# Reading a minibinder's interface with MORN repeat-containing protein 3

The target is MORN repeat-containing protein 3 from Diabrotica.

Target sequence: MPFFNRFDKTKISRTKQMEERTLKDGLRHTVFNTAKDKYVGDWKRNQKTGKGVLLTGDKDLYEGDFVDNYRHGFGVSAYYLPKHNVFALKYRGDWKNGKKEGRGLRVYPEVGFYIGHFKNGKRYGYGQMWYICGSFYDGDWVKDQREGLGLLVREDGNRYEGSW

Starting binder: MDLENATPEQREVIEEAIRIAKEKKARGELSDDPDEQFQQAAQIAFKLKAKNKGVDISAAFLLTAILRALQQ

Computed backbone of the complex, before any changes:
């Protein structure tokens, strides 16, 4: 189930080939290129809808569901690594109105990764964070901050339970 | 995943990440649930990045490499 093979910059022609194979007859097909954005997927009333792949001018790559031009439903996003000329996974999970929402996994480069709930693009509610140093946090989040009740386990096994 | 631009040090870390993931799969230790498998792959990637901080490679890249390899 890796979507990032389709996110590689060198595989843009494969994305176009898949567009030709997956689009229904006569309904939902246009490559849309405004402000260097490129979109392959379904359209309704001149808006992105259904399944699609979007590469923004900022080299953010998204594959997943759209509603009225917004990322909405389930989707995977990746960012471009110029040094290796590839896209690397950043987020897999739910989206609402263009923002991370609901449950997902997010990679924070050089910091760690989070699995849990999001609201308005920020970690919110219950979630777990594995840090690159080896620490692990299991608890509540509000607007990307550890807050409320939570357990922090350090890499040496020491634990702190408490309010954050 | 394009490895043509990888240094020998980067390639070694990538190959080790993939080996660890495939060994876990062979031992039946990887979940069949895609979300849990993502978590397991991310844990491998970040642990290996922590062991190899001197190598210019991101944990996100390692995670991507692991997930691609598990689809083989």
């Amino acid at each position: 189930m890796p979507f990032f093979n389709r996110f590689d910059k060198t595989k843009i022609s494969r994305t176009k080939q898949m567009e030709e194979r997956t689009l229904k007859d006569g309904l939902r097909h246009t490559v849309f290129n405004t402000a260097k954005d490129k979109y392959v997927g379904d359209w309704k009333r001149n808006q992105k809808t259904g399944k699609g792949v979007l590469l923004t001018g900022d080299k953010d790559l998204y594959e997943g569901d759209f509603v009225d031009n917004y990322r909405h439903g389930f989707g995977v996003s990746a960012y471009y690594l110029p040094k290796h000329n590839v896209f690397a996974l950043k987020y897999r999970g739910d989206w609402k109105n263009g923002k991370k929402e609901g449950r997902g996994l997010r990679v924070y480069p050089e910091v760690g990764f989070y699995i849990g709930h999001f609201k308005n693009g920020k970690r919110y509610g219950y979630g777990q964070m594995w840090y690159i140093c080896g620490s692990f946090y299991d608890g509540d989040w509000v607007k990307d901050q550890r807050e409320g009740l939570g357990l922090l386990v350090r890499e040496d096994g020491n634990r702190y339970e408490g309010s954050w | 995943m394009d490895l043509e631009n990888a240094t020998p040090e980067q390639r070694e870390v990538i190959e080790e990440a993939i080996r660890i993931a495939k060994e876990k799969k062979a031992r039946g230790e990887l979940s069949d649930d895609p979300d849990e498998q993502f978590q397991q792959a991310a844990q491998i990637a970040f642990k290996l990045k922590a062991k190899n901080k001197g190598v210019d490679i991101s944990a996100a890249f390692l995670l991507t490499a692991i997930l691609r390899a598990l689809q083989q």

Every structure and outcome here is a computed prediction, and none has been tested at the bench.

## The loop between helices 2 and 3

With lysine in place of Gly54, the binder is predicted to hold the target more tightly than the starting design does. Neither residue makes a lasting target contact from this loop, and binder Gln71 even loses its hydrogen bond and packing with target Met1. The contacts do not explain the gain, but Lys54 is carried forward.

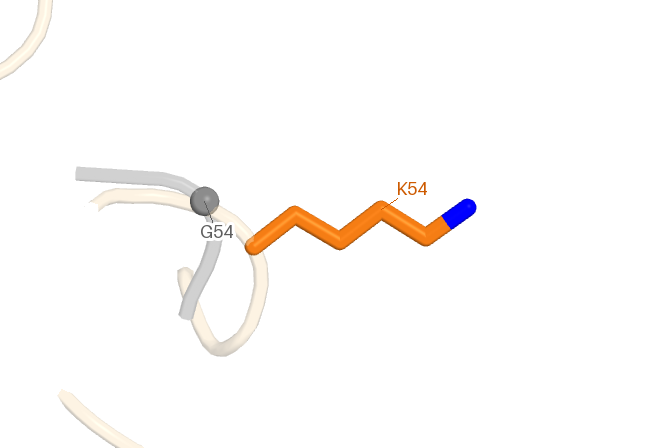
Lysine (orange) in place of Gly54 (gray), with no target residue (blue in the close-ups) near enough to draw. Here and below, any dashes link polar atoms that lie close in one sampled model; the text follows the consensus of the predictions, so the two can differ.

If you put arginine in place of Ser58, predicted binding drops far below the best design so far. Serine only grazes target Glu110. Arginine might seem a natural partner for that acid, yet the mutant cannot be placed reliably on the target. A nearby opposite charge does not guarantee a salt bridge.

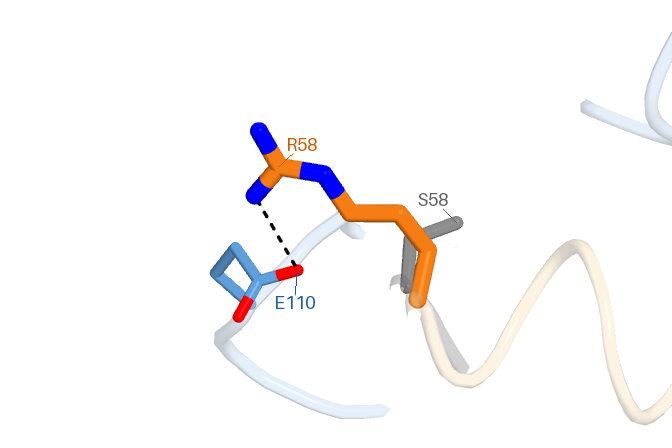
Arginine in place of Ser58, with target Glu110.

## Helix 2 and the stretch into helix 3

With tryptophan in place of Pro34, modelled affinity sinks. Proline brushes target Arg92, whereas tryptophan lies against target Met1 and Arg92 and hydrogen-bonds to the backbone of Pro2. These added contacts leave the loss unexplained, so beware of judging a design by how much it touches.

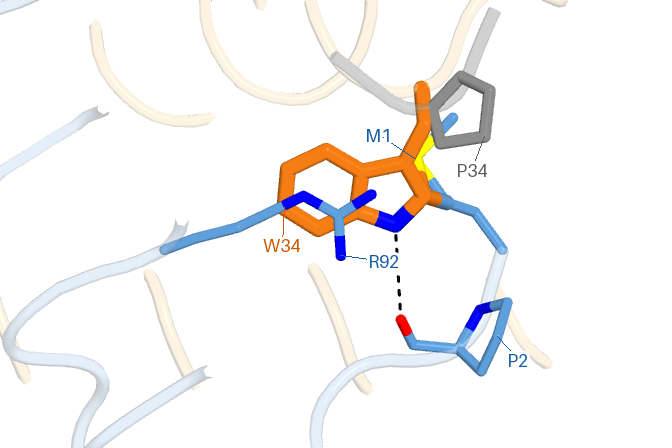
Tryptophan in place of Pro34, with target Met1, Pro2 and Arg92.

Given methionine in place of Gln39, the binder is expected to bind less tightly. Glutamine rests against target Ile115 and Trp130, but methionine keeps only Ile115. Losing the aromatic partner may outweigh any benefit of a greasier side chain.

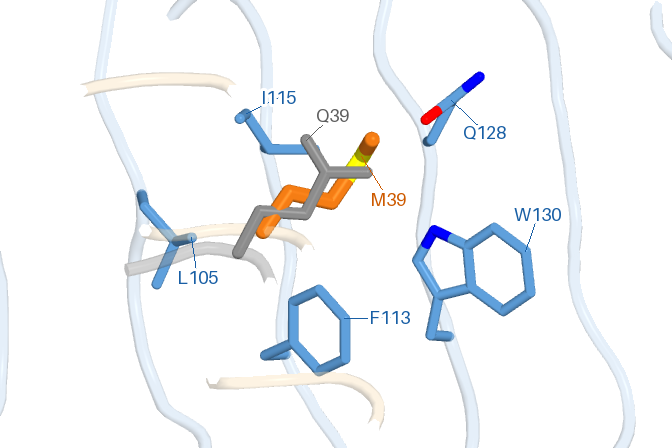
Methionine in place of Gln39, with target residues including Ile115 and Trp130.

Put phenylalanine in place of Lys53, and computed binding falls steeply. This loop lysine has no persistent target contact, and the mutant finds no convincing bound arrangement. No lost contact accounts for this, though an oily ring may be poorly suited to a position that probably faces water.

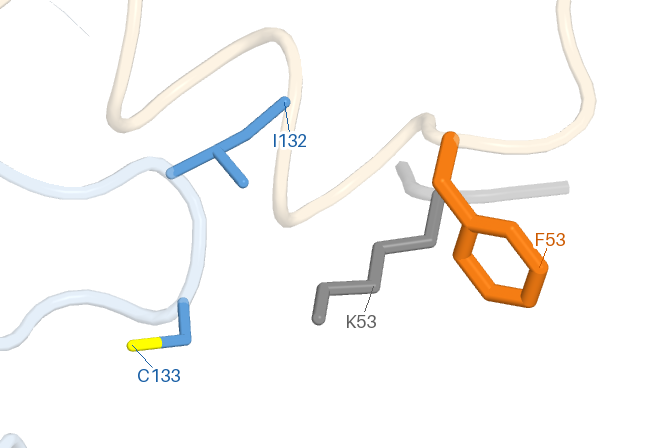
Phenylalanine in place of Lys53, with target Ile132 and Cys133.

The design with glutamate in place of Asp35 has a lower predicted affinity than the best so far. Aspartate forms a salt bridge from helix 2 to target Arg92. Glutamate, one carbon longer, instead pairs with and leans on target Arg103. The charge is unchanged, so reach and choice of partner seem to matter.

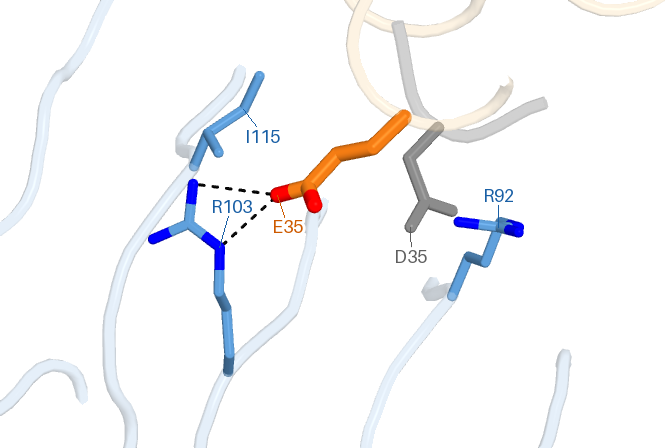
Glutamate in place of Asp35, with target Arg92, Arg103 and Ile115.

With aspartate in place of Phe61, the binder is predicted to bind far less tightly. The helix 3 phenylalanine nestles against target Leu81, His84 and Val86, while the mutant has no dependable placement. Burying a carboxylate means stripping away its water, a cost this largely nonpolar patch probably cannot repay.

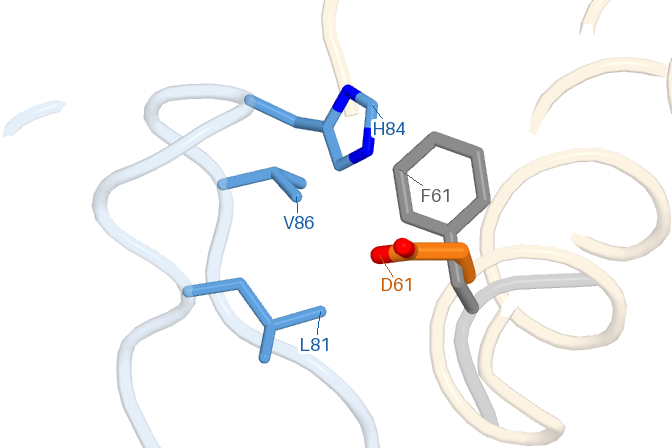
Aspartate in place of Phe61, laid onto the earlier design's pose, with target Leu81, His84 and Val86.

If you put lysine in place of Gln39, modelled binding goes up. Like glutamine, lysine touches both target Ile115 and Trp130, and binder Gln71 regains its hydrogen bond to the backbone of target Met1. Taken with the methionine result, this suggests a preference for a long chain with a polar tip that keeps Trp130 engaged. A positive charge may also suit the aromatic ring, although the contacts do not establish that. Lys39 joins Lys54 in the best design so far.

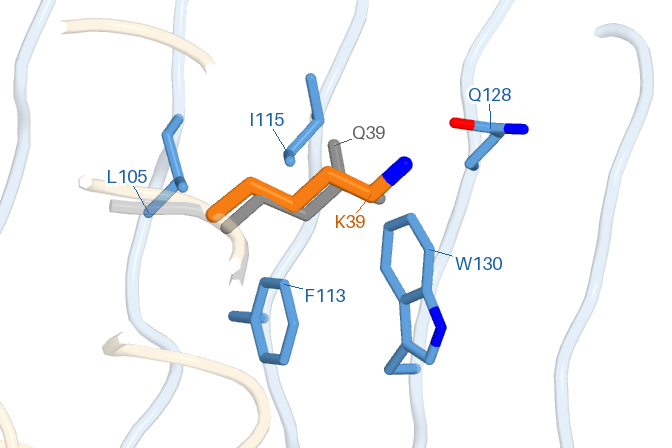
Lysine in place of Gln39, with target residues including Ile115 and Trp130.

## Helix 2 along the target's strands

With arginine in place of Ala42, expected affinity sinks a long way. Alanine's methyl group sits against target Phe113, and the arginine design yields no trustworthy complex. The helix probably lies too close to the strand here to admit a long, charged side chain.

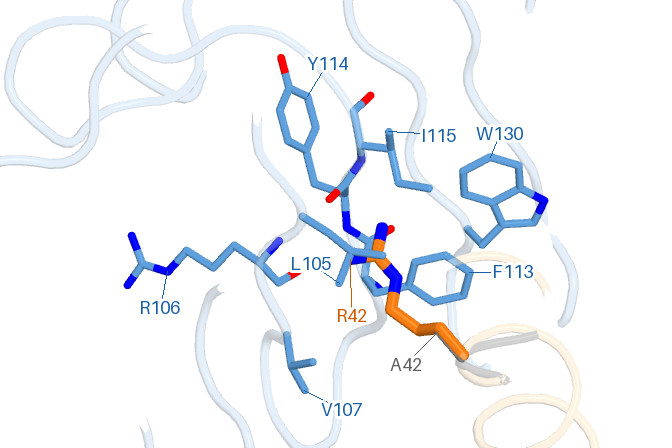
Arginine in place of Ala42, laid onto the earlier design's pose, with target residues including Leu105, Val107, Phe113 and Ile115.

Given glutamate in place of Gln43, the binder is predicted to hold on less tightly. Glutamine lies against target Phe113, whereas glutamate only skims Phe113 and Trp130. The shapes are nearly identical, which points to the negative charge as a poor match for these aromatic neighbours.

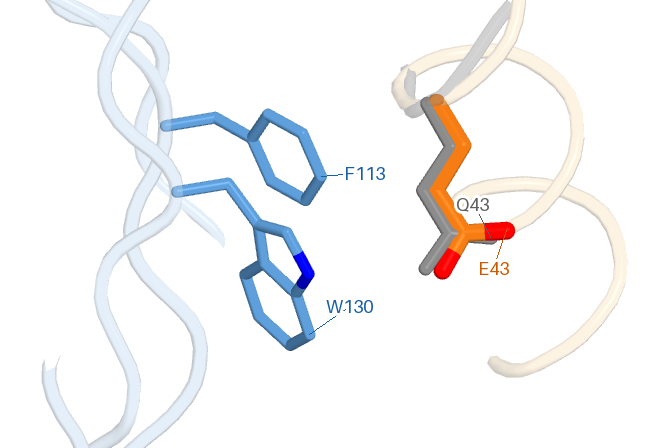
Glutamate in place of Gln43, with target Phe113 and Trp130.

Put tyrosine in place of Gln43, and computed binding also goes down. The ring settles against target Trp130 and gives up Phe113. Both replacements loosen the Phe113 contact, suggesting that it is glutamine's useful contribution.

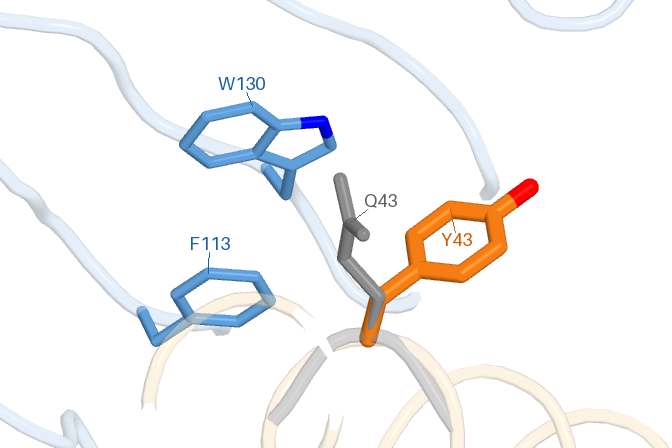
Tyrosine in place of Gln43, with target Phe113 and Trp130.

The design with glutamate in place of Phe46 falls far below the best so far in predicted affinity. Phenylalanine covers target Val107, Gly112, Phe113 and Ile132, and with glutamate the binder's position becomes uncertain. The ring probably acts as a hydrophobic anchor, a job an acid does poorly.

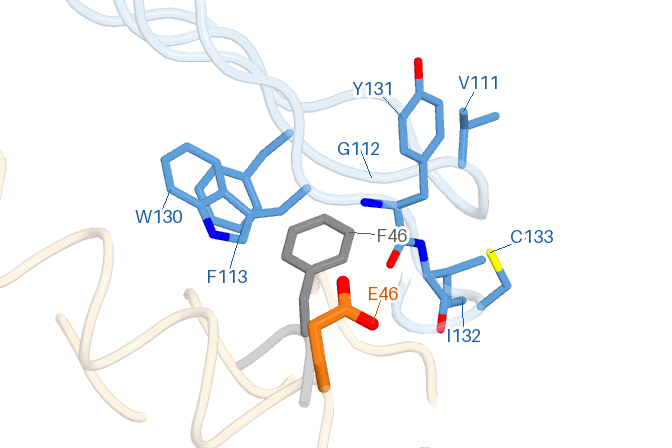
Glutamate in place of Phe46, with target residues including Gly112, Phe113 and Ile132.

With leucine in place of Gln37, the binder is expected to bind more tightly. Glutamine just reaches target Met1, and leucine has no consistent target contact in this design. Binder Phe38 also loses target Leu105, and binder Gln71 loses its hydrogen bond to target Met1. The contacts offer no explanation, though leucine's preference for helices may steady helix 2. Leu37 is kept alongside Lys39 and Lys54.

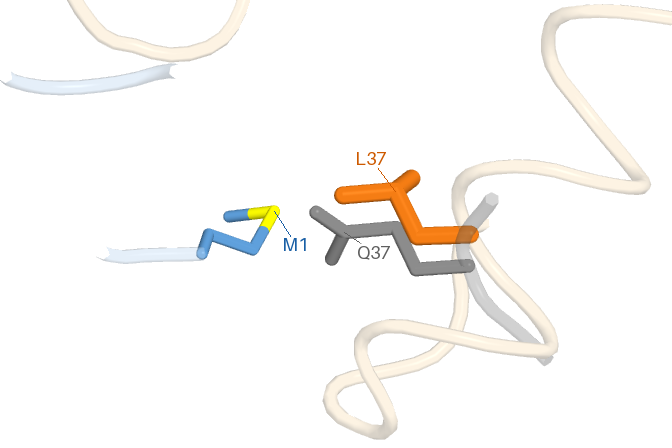
Leucine in place of Gln37, with target Met1.

If you put aspartate in place of Phe46, predicted binding plunges. The ring's contacts with target Val107, Gly112, Phe113 and Ile132 vanish, aspartate finds no stable partner, and the binder docks differently. As with glutamate, the likely lesson is that this patch needs a nonpolar cover.

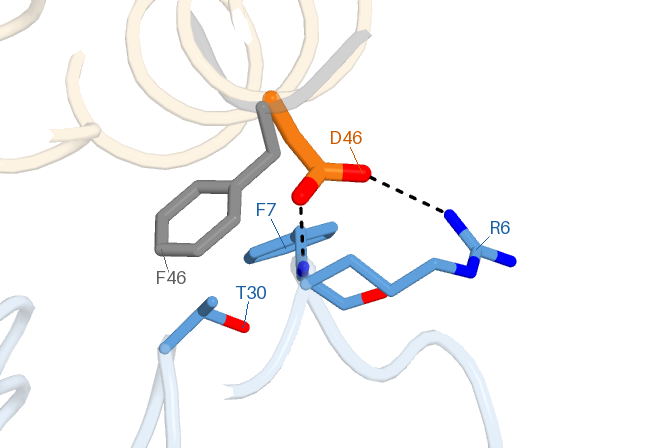
Aspartate in place of Phe46, with the old binder laid onto the new pose beside target Arg6, Phe7 and Thr30.

## Helix 3 and the binder's N-terminal loop

With arginine in place of Leu63, modelled affinity drops. Leucine presses against target Leu89, while arginine only brushes Ala88, Leu89 and Val107, and the whole binder shifts. Its Pro34 gains a backbone hydrogen bond to target Arg92, and its Asp35 and Phe38 reach target Leu105. However, binder Phe38, Lys39 and Gln43 lose target Arg92, Ile115 and Phe113, respectively. A mismatch on one helix can apparently unseat its neighbour.

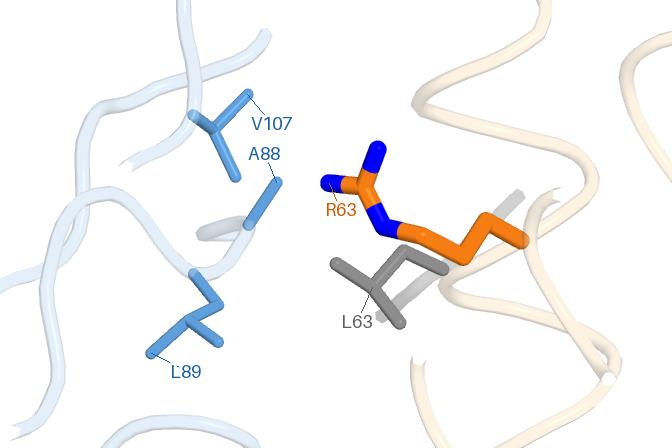
Arginine in place of Leu63, with target Ala88, Leu89 and Val107.

Given isoleucine in place of Phe61, the binder is predicted to bind more tightly. Isoleucine keeps target Leu81 but releases His84 and Val86. Binder Leu3 takes over those partners, and binder Glu4 forms a backbone-to-backbone hydrogen bond with target His84, although the salt bridge from binder Asp56 to target Lys83 is lost. Isoleucine may make room for the N-terminal loop while, unlike aspartate, keeping the patch nonpolar. The mutation is carried forward.

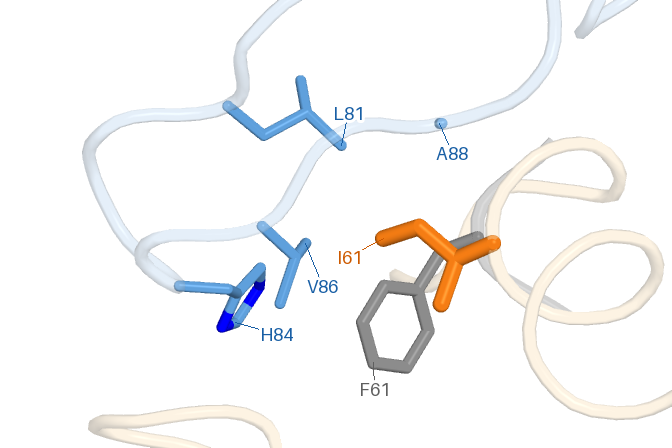
Isoleucine in place of Phe61, with target Leu81, His84, Val86 and Ala88.

Put glycine in place of Ala6, and computed binding goes down. Alanine lightly touches target His84, while glycine has no regular partner. Binder Leu3 loses its packing against His84, and binder Glu4 its backbone hydrogen bonds to that residue. In exchange, binder Asp56 regains target Lys83, and binder Ile61 and Gln71 reach target His84 and Pro2, respectively. Glycine's flexibility may loosen the loop, and Ala6 stays.

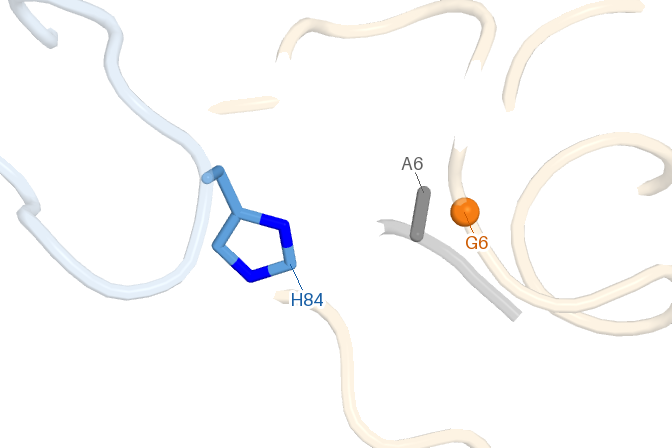
Glycine in place of Ala6, with target His84.

## The whole interface

The best design overall carries Leu37, Lys39, Lys54 and Ile61. It is predicted to bind far better than the starting design, with a confidently modelled interface.

Final binder: MDLENATPEQREVIEEAIRIAKEKKARGELSDDPDELFKQAAQIAFKLKAKNKKVDISAAILLTAILRALQQ

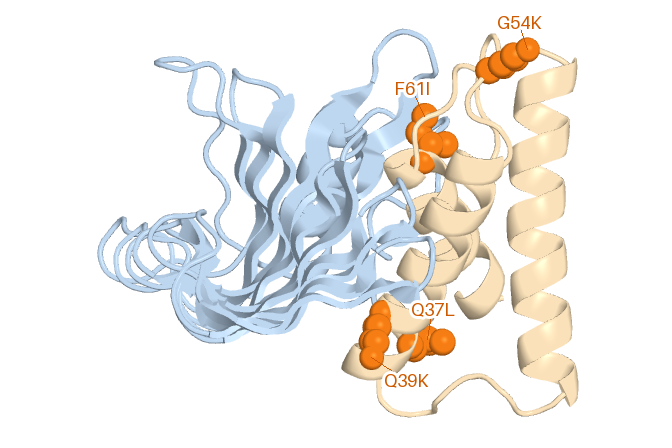
The final complex, with the target pale blue, the binder pale orange and the side chains that differ from the start as orange spheres.

On helix 2, the predictions favor a large nonpolar side chain at position 46, over target Val107, Phe113 and Ile132, and a small one at position 42. Around these, they favor binder Gln43 against target Phe113, Lys39 across target Ile115 and Trp130, and the short acid Asp35 paired with target Arg92. Binder Phe38, never varied, rests on target Met1, Leu89 and Arg92, and binder Leu37 also meets target Met1 in the final complex.

On helix 3, they favor aliphatic side chains, with Leu63 on target Leu89 and Ile61 on target Leu81. The latter seems to leave room for binder Leu3 and Glu4 to engage the target from His84 to Val86.

The predictions disfavor acids at binder positions 43, 46 and 61, arginine at 42, 58 and 63, and the aromatic rings tried at 34, 43 and 53. They also argue against a longer acid at 35, methionine at 39 and glycine at 6. Loop residues deserve attention even without lasting target contacts, since lysine is favored at both 53 and 54.